# Swapping residues in a minibinder for FliL

The target is the flagellar protein FliL from Gammaproteobacteria: MKIPFILLLALLSTTSVKAADYAYFGFEPSIVTNYVAVKKKMGYVRLTVELMIEDSSNYDVVEHHSPLLRDAIIDIIGQQPEAKVRSINGRHEIQRLCEERVKQLLEQETGKPLIKKLLFTQWLDN

The starting design is a 66-residue minibinder: DEEEEILKALRKIAKEIVKFLARQGISALVIVKPDSVEIEIELPDGYILIVEYKNGNITFREVKIN

A model of the two together, with the target as the first chain:
């Protein structure tokens, strides 16, 4: 059947997208921090944060700076009000803030942002 | 318990999905609660797609963000 061949070629083109030479750096241990609590009760958040490094040869450089980056992420989350931490829009905004700050710090330290994305691969909110 | 093992597996799968989406340029995150796992995926035009597993059910919903 002639039509399936063309469709198959299109699918192979999309499914055979070669991954760029990315690496992922995960902060270990997971980040545990308070956020600005509403008077009813204290809130904790546990985050697994991963950095998508655009060029895997930069893994060791990113790892070298990881204490600075971890502290920056903790500082950002610790300044957030509970309402933002618990809202859908707020969590995605926090992810973007952390990503931008990490890129900024890496650019200051190394001359390049080195990462493409910062990912909250686990947000544990009890 | 079987449900806890399912949730453990889904947390791992959700992490891999978020990483895969990131390679495609799509921002997402994983929310874990005691009895559920969800992935929140940023879509065009200020929507977020929420895919949730809870109590054996998978649900889909979209939320508009201003």
């Amino acid at each position: 059947m002639k039509i399936p061949f063309i469709l198959l070629l299109a699918l192979l083109s999309t499914t055979s997208v070669k991954a760029a030479d990315y690496a992922y750096f995960g902060f270990e241990p997971s980040i545990v921090t308070n956020y600005v609590a509403v008077k009813k009760k204290m809130g904790y958040v546990r985050l697994t944060v991963e950095l998508m490094i655009e060029d895997s040869s930069n893994y060791d450089v990113v790892e070298h700076h990881s204490p600075l980056l971890r502290d920056a992420i903790i500082d950002i989350i610790g300044q957030q009000p509970e309402a933002k931490v618990r809202s859908i829009n707020g969590r995605h905004e926090i992810q973007r803030l952390c990503e931008e700050r990490v890129k900024q710090l890496l650019e200051q330290e190394t001359g390049k942002p080195l990462i493409k994305k910062l990912l909250f691969t686990q947000w544990l909110d009890n | 318990d079987e449900e806890e093992e399912i949730l453990k597996a889904l947390r791992k799968i959700a992490k891999e999905i978020v990483k895969f989406l990131a390679r495609q340029g799509i921002s997402a995150l994983v929310i874990v609660k005691p009895d559920s796992v969800e992935i929140e995926i940023e879509l065009p035009d200020g929507y977020i797609l929420i895919v949730e597993y809870k109590n054996g059910n998978i649900t889909f919903r979209e939320v508009k963000i201003n």

The binder's first strand pairs with the target strand running from F120 to W123. On one side, the binder's helix lies over target Y22, Y24, E50, M52 and L119. On the other, its sheet meets a target helix bearing I88, N89, R91, H92 and Q95.

Every structure and outcome here comes from computer prediction, not measurement. Each step alters the template, meaning the best design so far.

## Step 1: V30->L

Binder V30 sits in the first strand, making backbone hydrogen bonds to target F120 and W123 and touching T121. Against the target, the leucine form is predicted to perform far worse than the template.

L30 keeps those bonds and also reaches target Q122, but binder V18 loses target L119. Valine's branched side chain favors strands, and the longer leucine may crowd the junction.

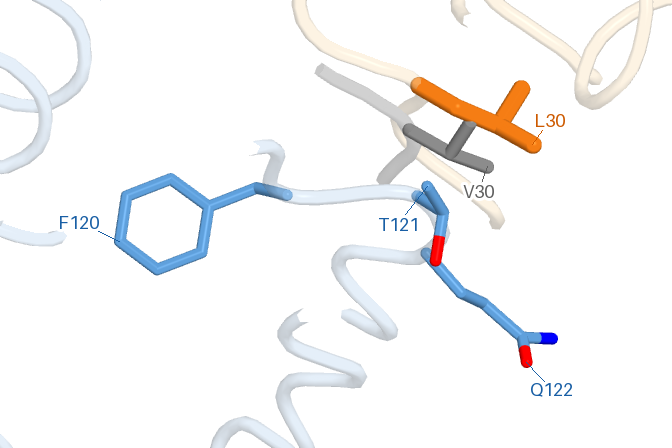
V30->L beside target F120, T121 and Q122, with the old side chain gray, the new one orange and target residues blue. These views use one predicted model apiece and draw its polar contacts as dashes; the text counts only contacts that most of the models share.

## Step 2: A22->Y, A28->L, V30->L, R61->M

Binder A22, in the helix, nestles against target M52, K117 and L119. In the sheet, V30 pairs with the target strand, while A28 and R61 graze target Q95 and I88, respectively. Compared with the template, predicted binding is far weaker.

The model cannot place this variant reliably, so there are no contacts to read. V30->L was already costly alone, and the other swaps cannot be judged separately.

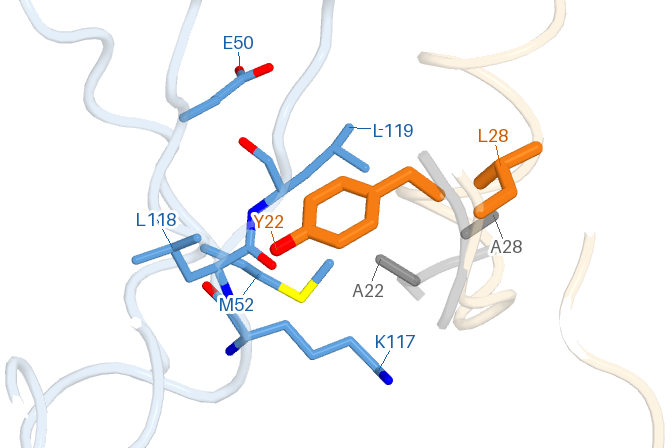
A22->Y and A28->L near target M52, K117 and L119.

## Step 3: P34->L, I48->R

Binder P34, in a loop, brushes target N126, and I48, in the third strand, rests on target I88 and H92. Predicted affinity falls relative to the template.

L34 makes no lasting contact. R48 keeps both partners and hydrogen-bonds to target N89, but brings a positive charge close to target R96. Repulsion is a plausible cause, though losing the loop's proline could also matter.

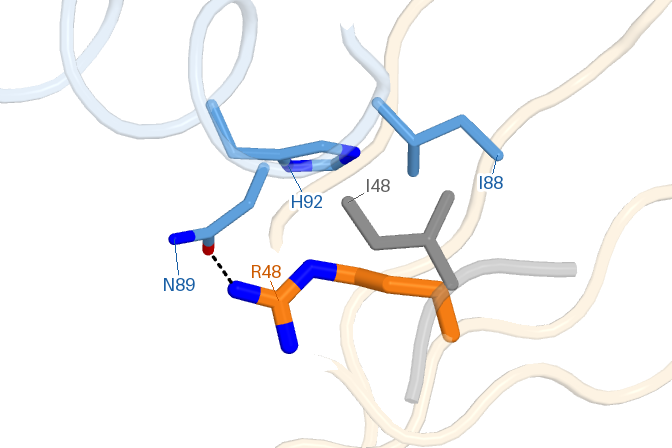
I48->R with target I88, N89 and H92.

## Step 4: R23->E

Binder R23, late in the helix, leans on target Y22. Next to the template, the glutamate variant is predicted to bind better.

E23 keeps Y22 and adds a hydrogen bond to target Y24. The bond may help, as may reversing the charge on a helix that approaches target K117. This variant becomes the template.

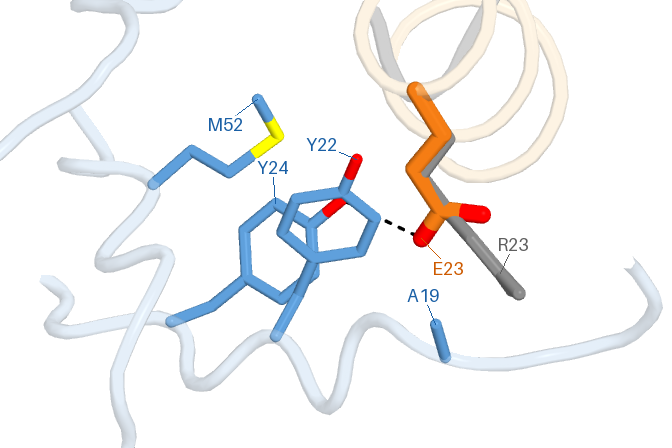
R23->E with target Y22, Y24 and M52.

## Step 5: A22->F, G25->Y

Binder A22 touches target M52 and L119, and G25, in the following loop, just reaches target K117. With both swaps, recognition is expected to deteriorate sharply.

F22 trades M52 for K117, and Y25 meets target K116. The binder shifts, and its S27 loses a hydrogen bond to K117. Two rings probably need more room than this corner offers.

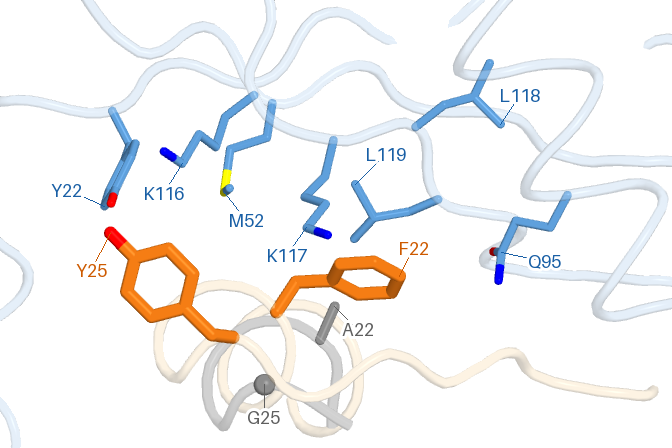
A22->F and G25->Y near target M52, K116, K117 and L119.

## Step 6: E23->R, V30->S, V32->R, V63->M

Binder E23 contacts target Y22 and Y24. V30 and V32 pair with the target strand, touching T121 and Q122/L124, respectively, while V63, in the fourth strand, skims target I88. This form is predicted to perform worse than the template.

The backbone pairing survives, R32 keeps its partners and M63 settles on I88, but S30 loses T121. R23 also bonds to Y24 here, so that bond alone probably does not explain step 4. Undoing that swap and removing two strand-favoring valines at the junction could each contribute.

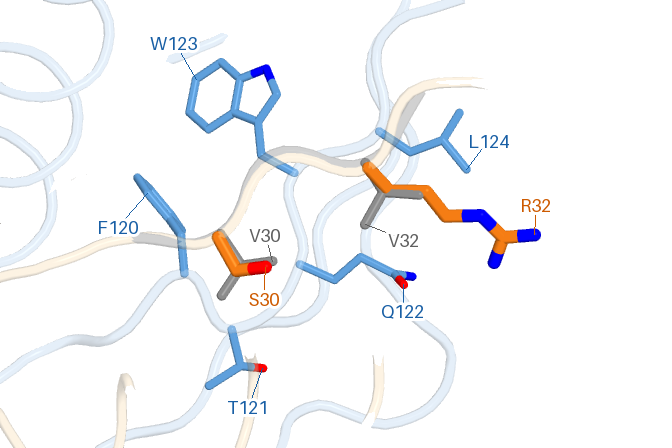
V32->R and V30->S along target F120 to L124.

## Step 7: K15->Q, I48->S

Binder K15, in the helix, forms a salt bridge with target E50 and touches T121. Binder I48 covers target I88 and H92. Predicted binding is weaker than the template's.

Q15 hydrogen-bonds to the T121 backbone but gives up the salt bridge, and little S48 hardly reaches its partners. Either the lost charge pair or the thinner hydrophobic cover could be responsible.

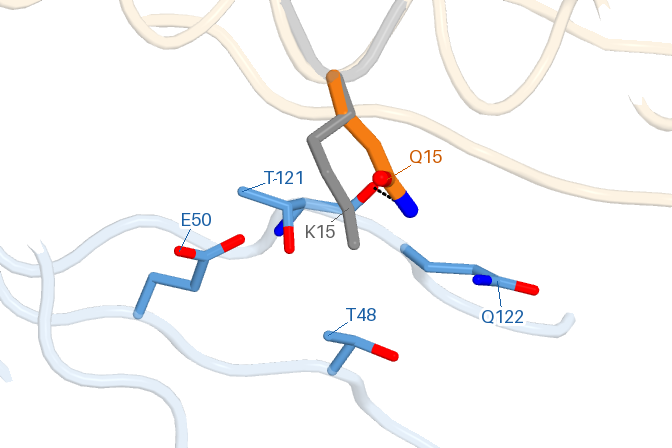
K15->Q with target T48, E50, T121 and Q122.

## Step 8: E42->N

Binder E42, in the second strand, hydrogen-bonds to target H92 and forms a salt bridge with target R96. For the asparagine variant, computed affinity falls below the template's.

N42 still bonds to H92, but the salt bridge is gone, and binder L29 slips off target Q95. As in step 3, the area around R96 appears sensitive to charge.

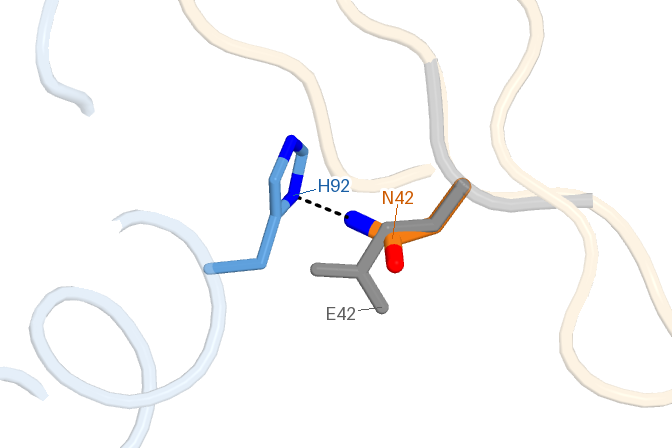
E42->N beside target H92, with the old binder laid onto the new pose.

## Step 9: K15->N, K19->M

Both of these binder helix lysines form salt bridges with target E50, and they touch target T121 and Y24, respectively. Next to the template, this variant is predicted to bind far worse.

N15 still touches T121, and M19 lies against Y24 and E50, but neither is charged. Leaving E50 covered without a positive partner is the likely cost.

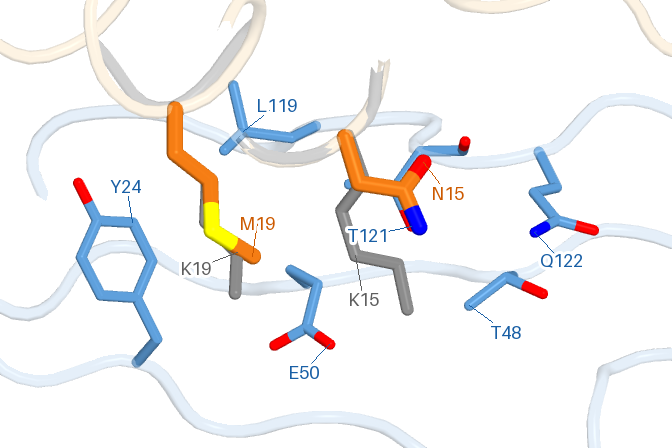
K19->M and K15->N around target Y24, E50 and T121.

## Step 10: E23->I, V30->Q, I31->F, E40->L

Binder E23 contacts target Y22 and Y24, V30 pairs with the target strand, and I31 touches target R91 and W123. Binder E40, in the second strand, meets target I88, hydrogen-bonds to H92 and forms a salt bridge with R91. Should all four change, modelled recognition deteriorates greatly.

No dependable binding arrangement emerges, so contacts cannot explain the result. Removing two acids while enlarging two central strand residues may simply disturb too much.

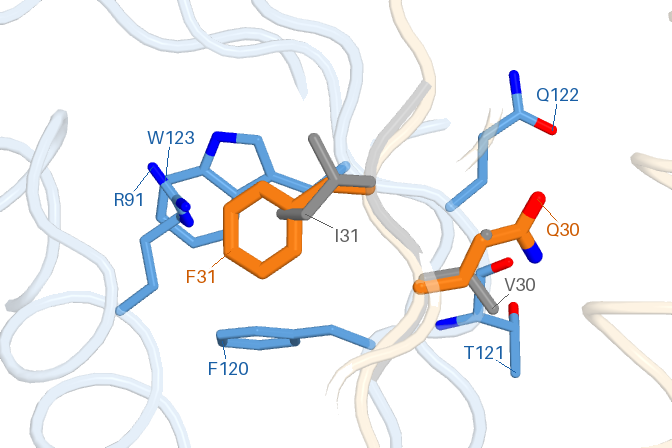
V30->Q and I31->F near target R91, T121 and W123, with the variant laid onto the earlier design's pose.

## Step 11: S27->W, V30->Y, I31->Q, V32->W

Binder S27, in a loop, hydrogen-bonds to target K117. V30, I31 and V32 form the stretch that runs alongside target F120 to L124. This form is predicted to perform far worse than the template.

The binder shifts, and the backbone-to-backbone bonds at positions 30 and 32 disappear. W27 lies against target Q95, R96 and E99, and Q31 bonds to target R91. These new contacts seem a poor substitute for strand pairing.

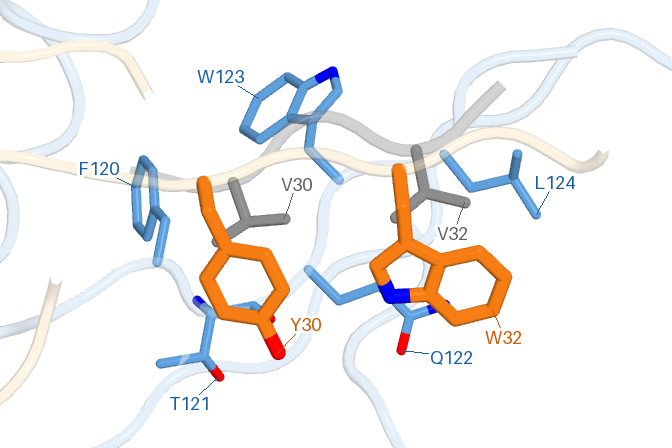
V30->Y and V32->W along target F120 to L124.

## Step 12: I31->V, I50->V

Binder I31 touches target R91 and W123, and I50, in the third strand, touches target I88. Against the template, the double valine variant comes out stronger in the prediction.

V31 keeps only R91, and V50 scarcely reaches I88. Meanwhile binder I48 meets target N89, and the backbones of binder K64 and N66 hydrogen-bond to it, though I65 lets go. Trimming may let the sheet sit more comfortably against the target helix. Both swaps join the template.

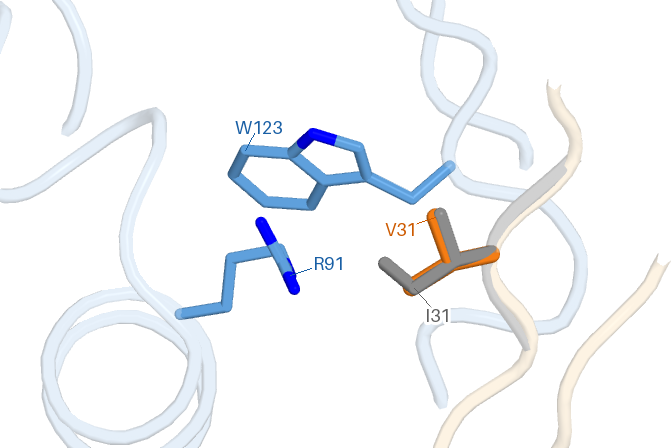
I31->V with target R91 and W123, with the old binder laid onto the new pose.

## Step 13: A22->M

Binder A22 fits against target M52 and L119. With methionine here, predicted affinity falls relative to the template.

M22 exchanges M52 for target K117, and the bond from binder S27 to K117 is lost, as in step 5. This lone swap suggests that even a flexible side chain is too large for the space.

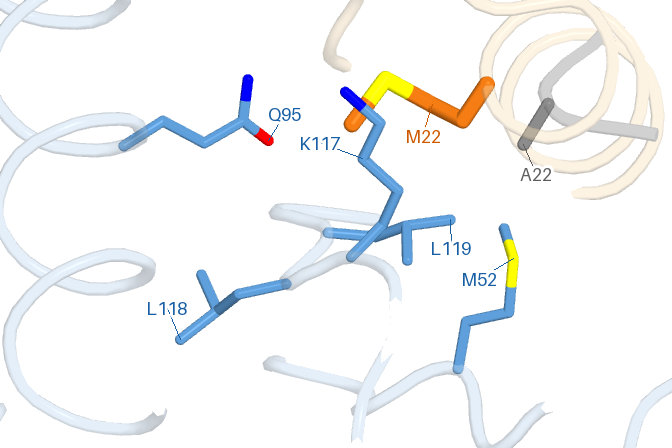
A22->M among target M52, K117 and L119.

## Step 14: K19->R, K33->S

Binder K19 touches target Y24 and pairs with E50, while K33, ending the first strand, has no stable partner. The variant is predicted to bind about as well as the template.

R19 preserves both contacts, and S33 only brushes target L124 and D125. Either positive residue seems to satisfy E50. The swaps are not kept.

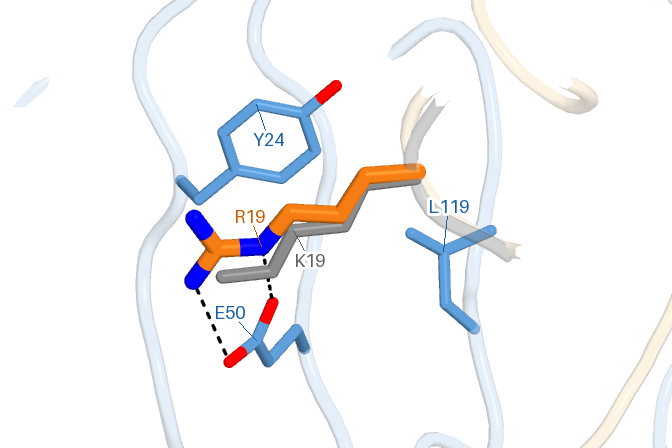
K19->R with target Y24, E50 and L119.

## Step 15: E16->Q, K19->R

Binder E16, in the helix, has no regular contact with the target, and K19 again faces target Y24 and E50. With these swaps, recognition is expected to continue essentially unaltered.

Q16 stays out of the interface. R19 keeps the salt bridge and adds a backbone hydrogen bond to Y24, with no evident benefit. The template stands.

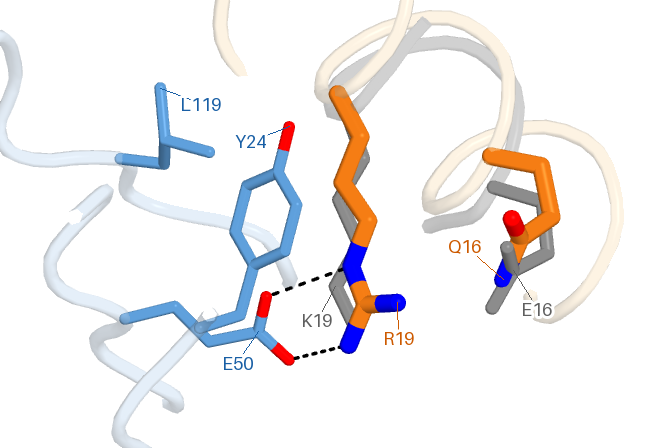
K19->R and E16->Q, shown with target Y24, E50 and L119.

## Step 16: I17->V, L29->R, I41->V, N66->S

Binder L29, in the first strand, lies among target R91, H92, Q95 and F120. Binder I17 has no steady partner, I41 grazes H92, and the backbone of terminal N66 bonds to target N89. This form is predicted to perform on a par with the template.

R29 keeps all four neighbors, probably through its long hydrocarbon stem, and hydrogen-bonds to Q95. S66 retains the backbone bond, and neither valine engages the target. Binder E38 gains a salt bridge to R91 while E40 loses H92, so gains and losses may cancel. Nothing is carried forward.

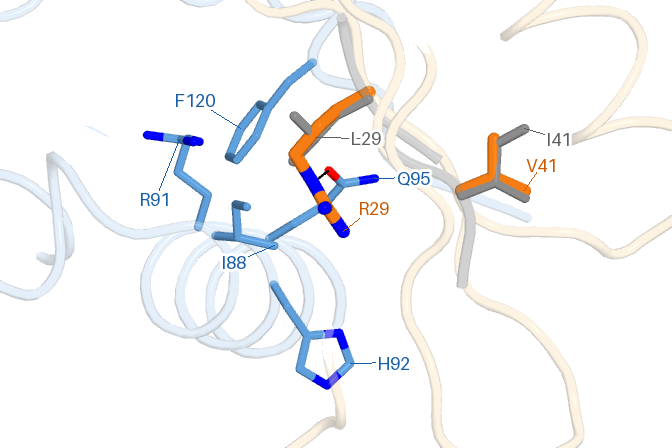
L29->R and I41->V near target R91, H92, Q95 and F120.

## Step 17: E2->L, K19->R, K33->S, E40->Y

Binder E2 and K33 make no lasting target contacts, and K19 meets target Y24 and E50. Binder E40 touches target I88, hydrogen-bonds to H92 and pairs with R91. Predicted binding is stronger than the template's.

Y40 gives up H92 and the salt bridge, but lies against I88 and R91 and hydrogen-bonds to R91. Binder V50 and V63 also close on I88. Since K19->R and K33->S were neutral in step 14 and L2 stays clear of the target, the tyrosine is the likeliest contributor, though it is never tested alone. All four swaps enter the template.

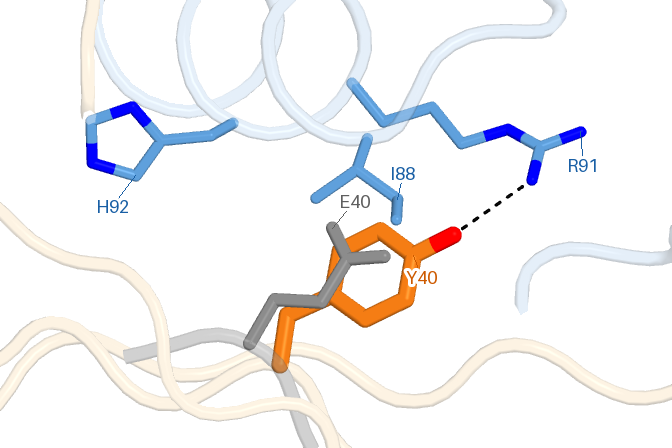
E40->Y with target I88, R91 and H92.

## Step 18: L21->I

Binder L21, in the helix, has no consistent target contact. For the isoleucine variant, predicted affinity stays about level with the template's.

I21 is equally uninvolved. Binder V18 loses target L119, so that loss, also seen in several weaker variants, probably does not explain them alone. The swap is not kept.

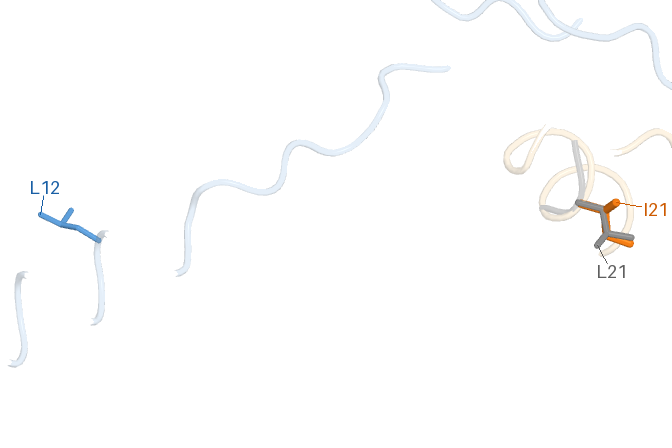
L21->I, shown with target L12.

## The final design

The best design is the template from step 17: DLEEEILKALRKIAKEIVRFLAEQGISALVVVSPDSVEIYIELPDGYILVVEYKNGNITFREVKIN

It carries E2->L, K19->R, R23->E, I31->V, K33->S, E40->Y and I50->V. Its interface is modelled with confidence, and it is predicted to bind far better than the starting design.

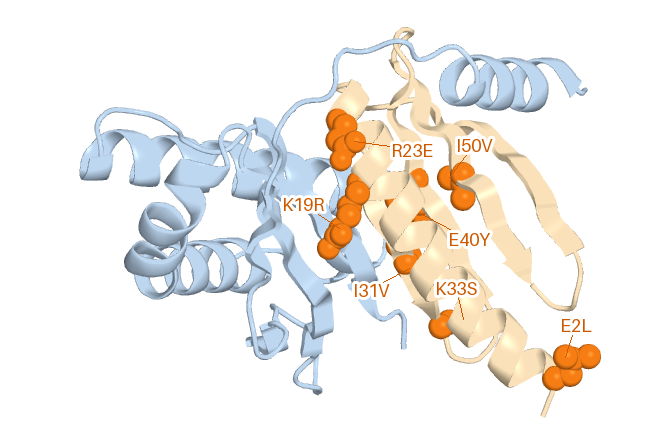
The final complex, with the target pale blue, the binder pale orange and side chains that differ from the start as orange spheres.

## What FliL wants from a binder

The predictions favor a binder strand paired with target F120 to D125, with compact valines at binder positions 30 to 32. Every variant that replaced V30 fared worse, though only leucine was tested alone.

On the binder helix, they favor positive residues at 15 and 19 facing target E50, with lysine or arginine serving at 19. Position 22 does best as alanine, in the tight space by target M52 and L119, and 23 prefers glutamate to arginine.

Against the target helix, the favored binder has a long side chain at 29, glutamate at 42, and hydrophobic cover for target I88 from tyrosine at 40, isoleucine at 48 and valine at 50. Most of these preferences are inferred from combined swaps.

The predictions argue against bulk at binder positions 22 and 30, against leaving target E50 without a positive partner, and against adding positive charge near target R96.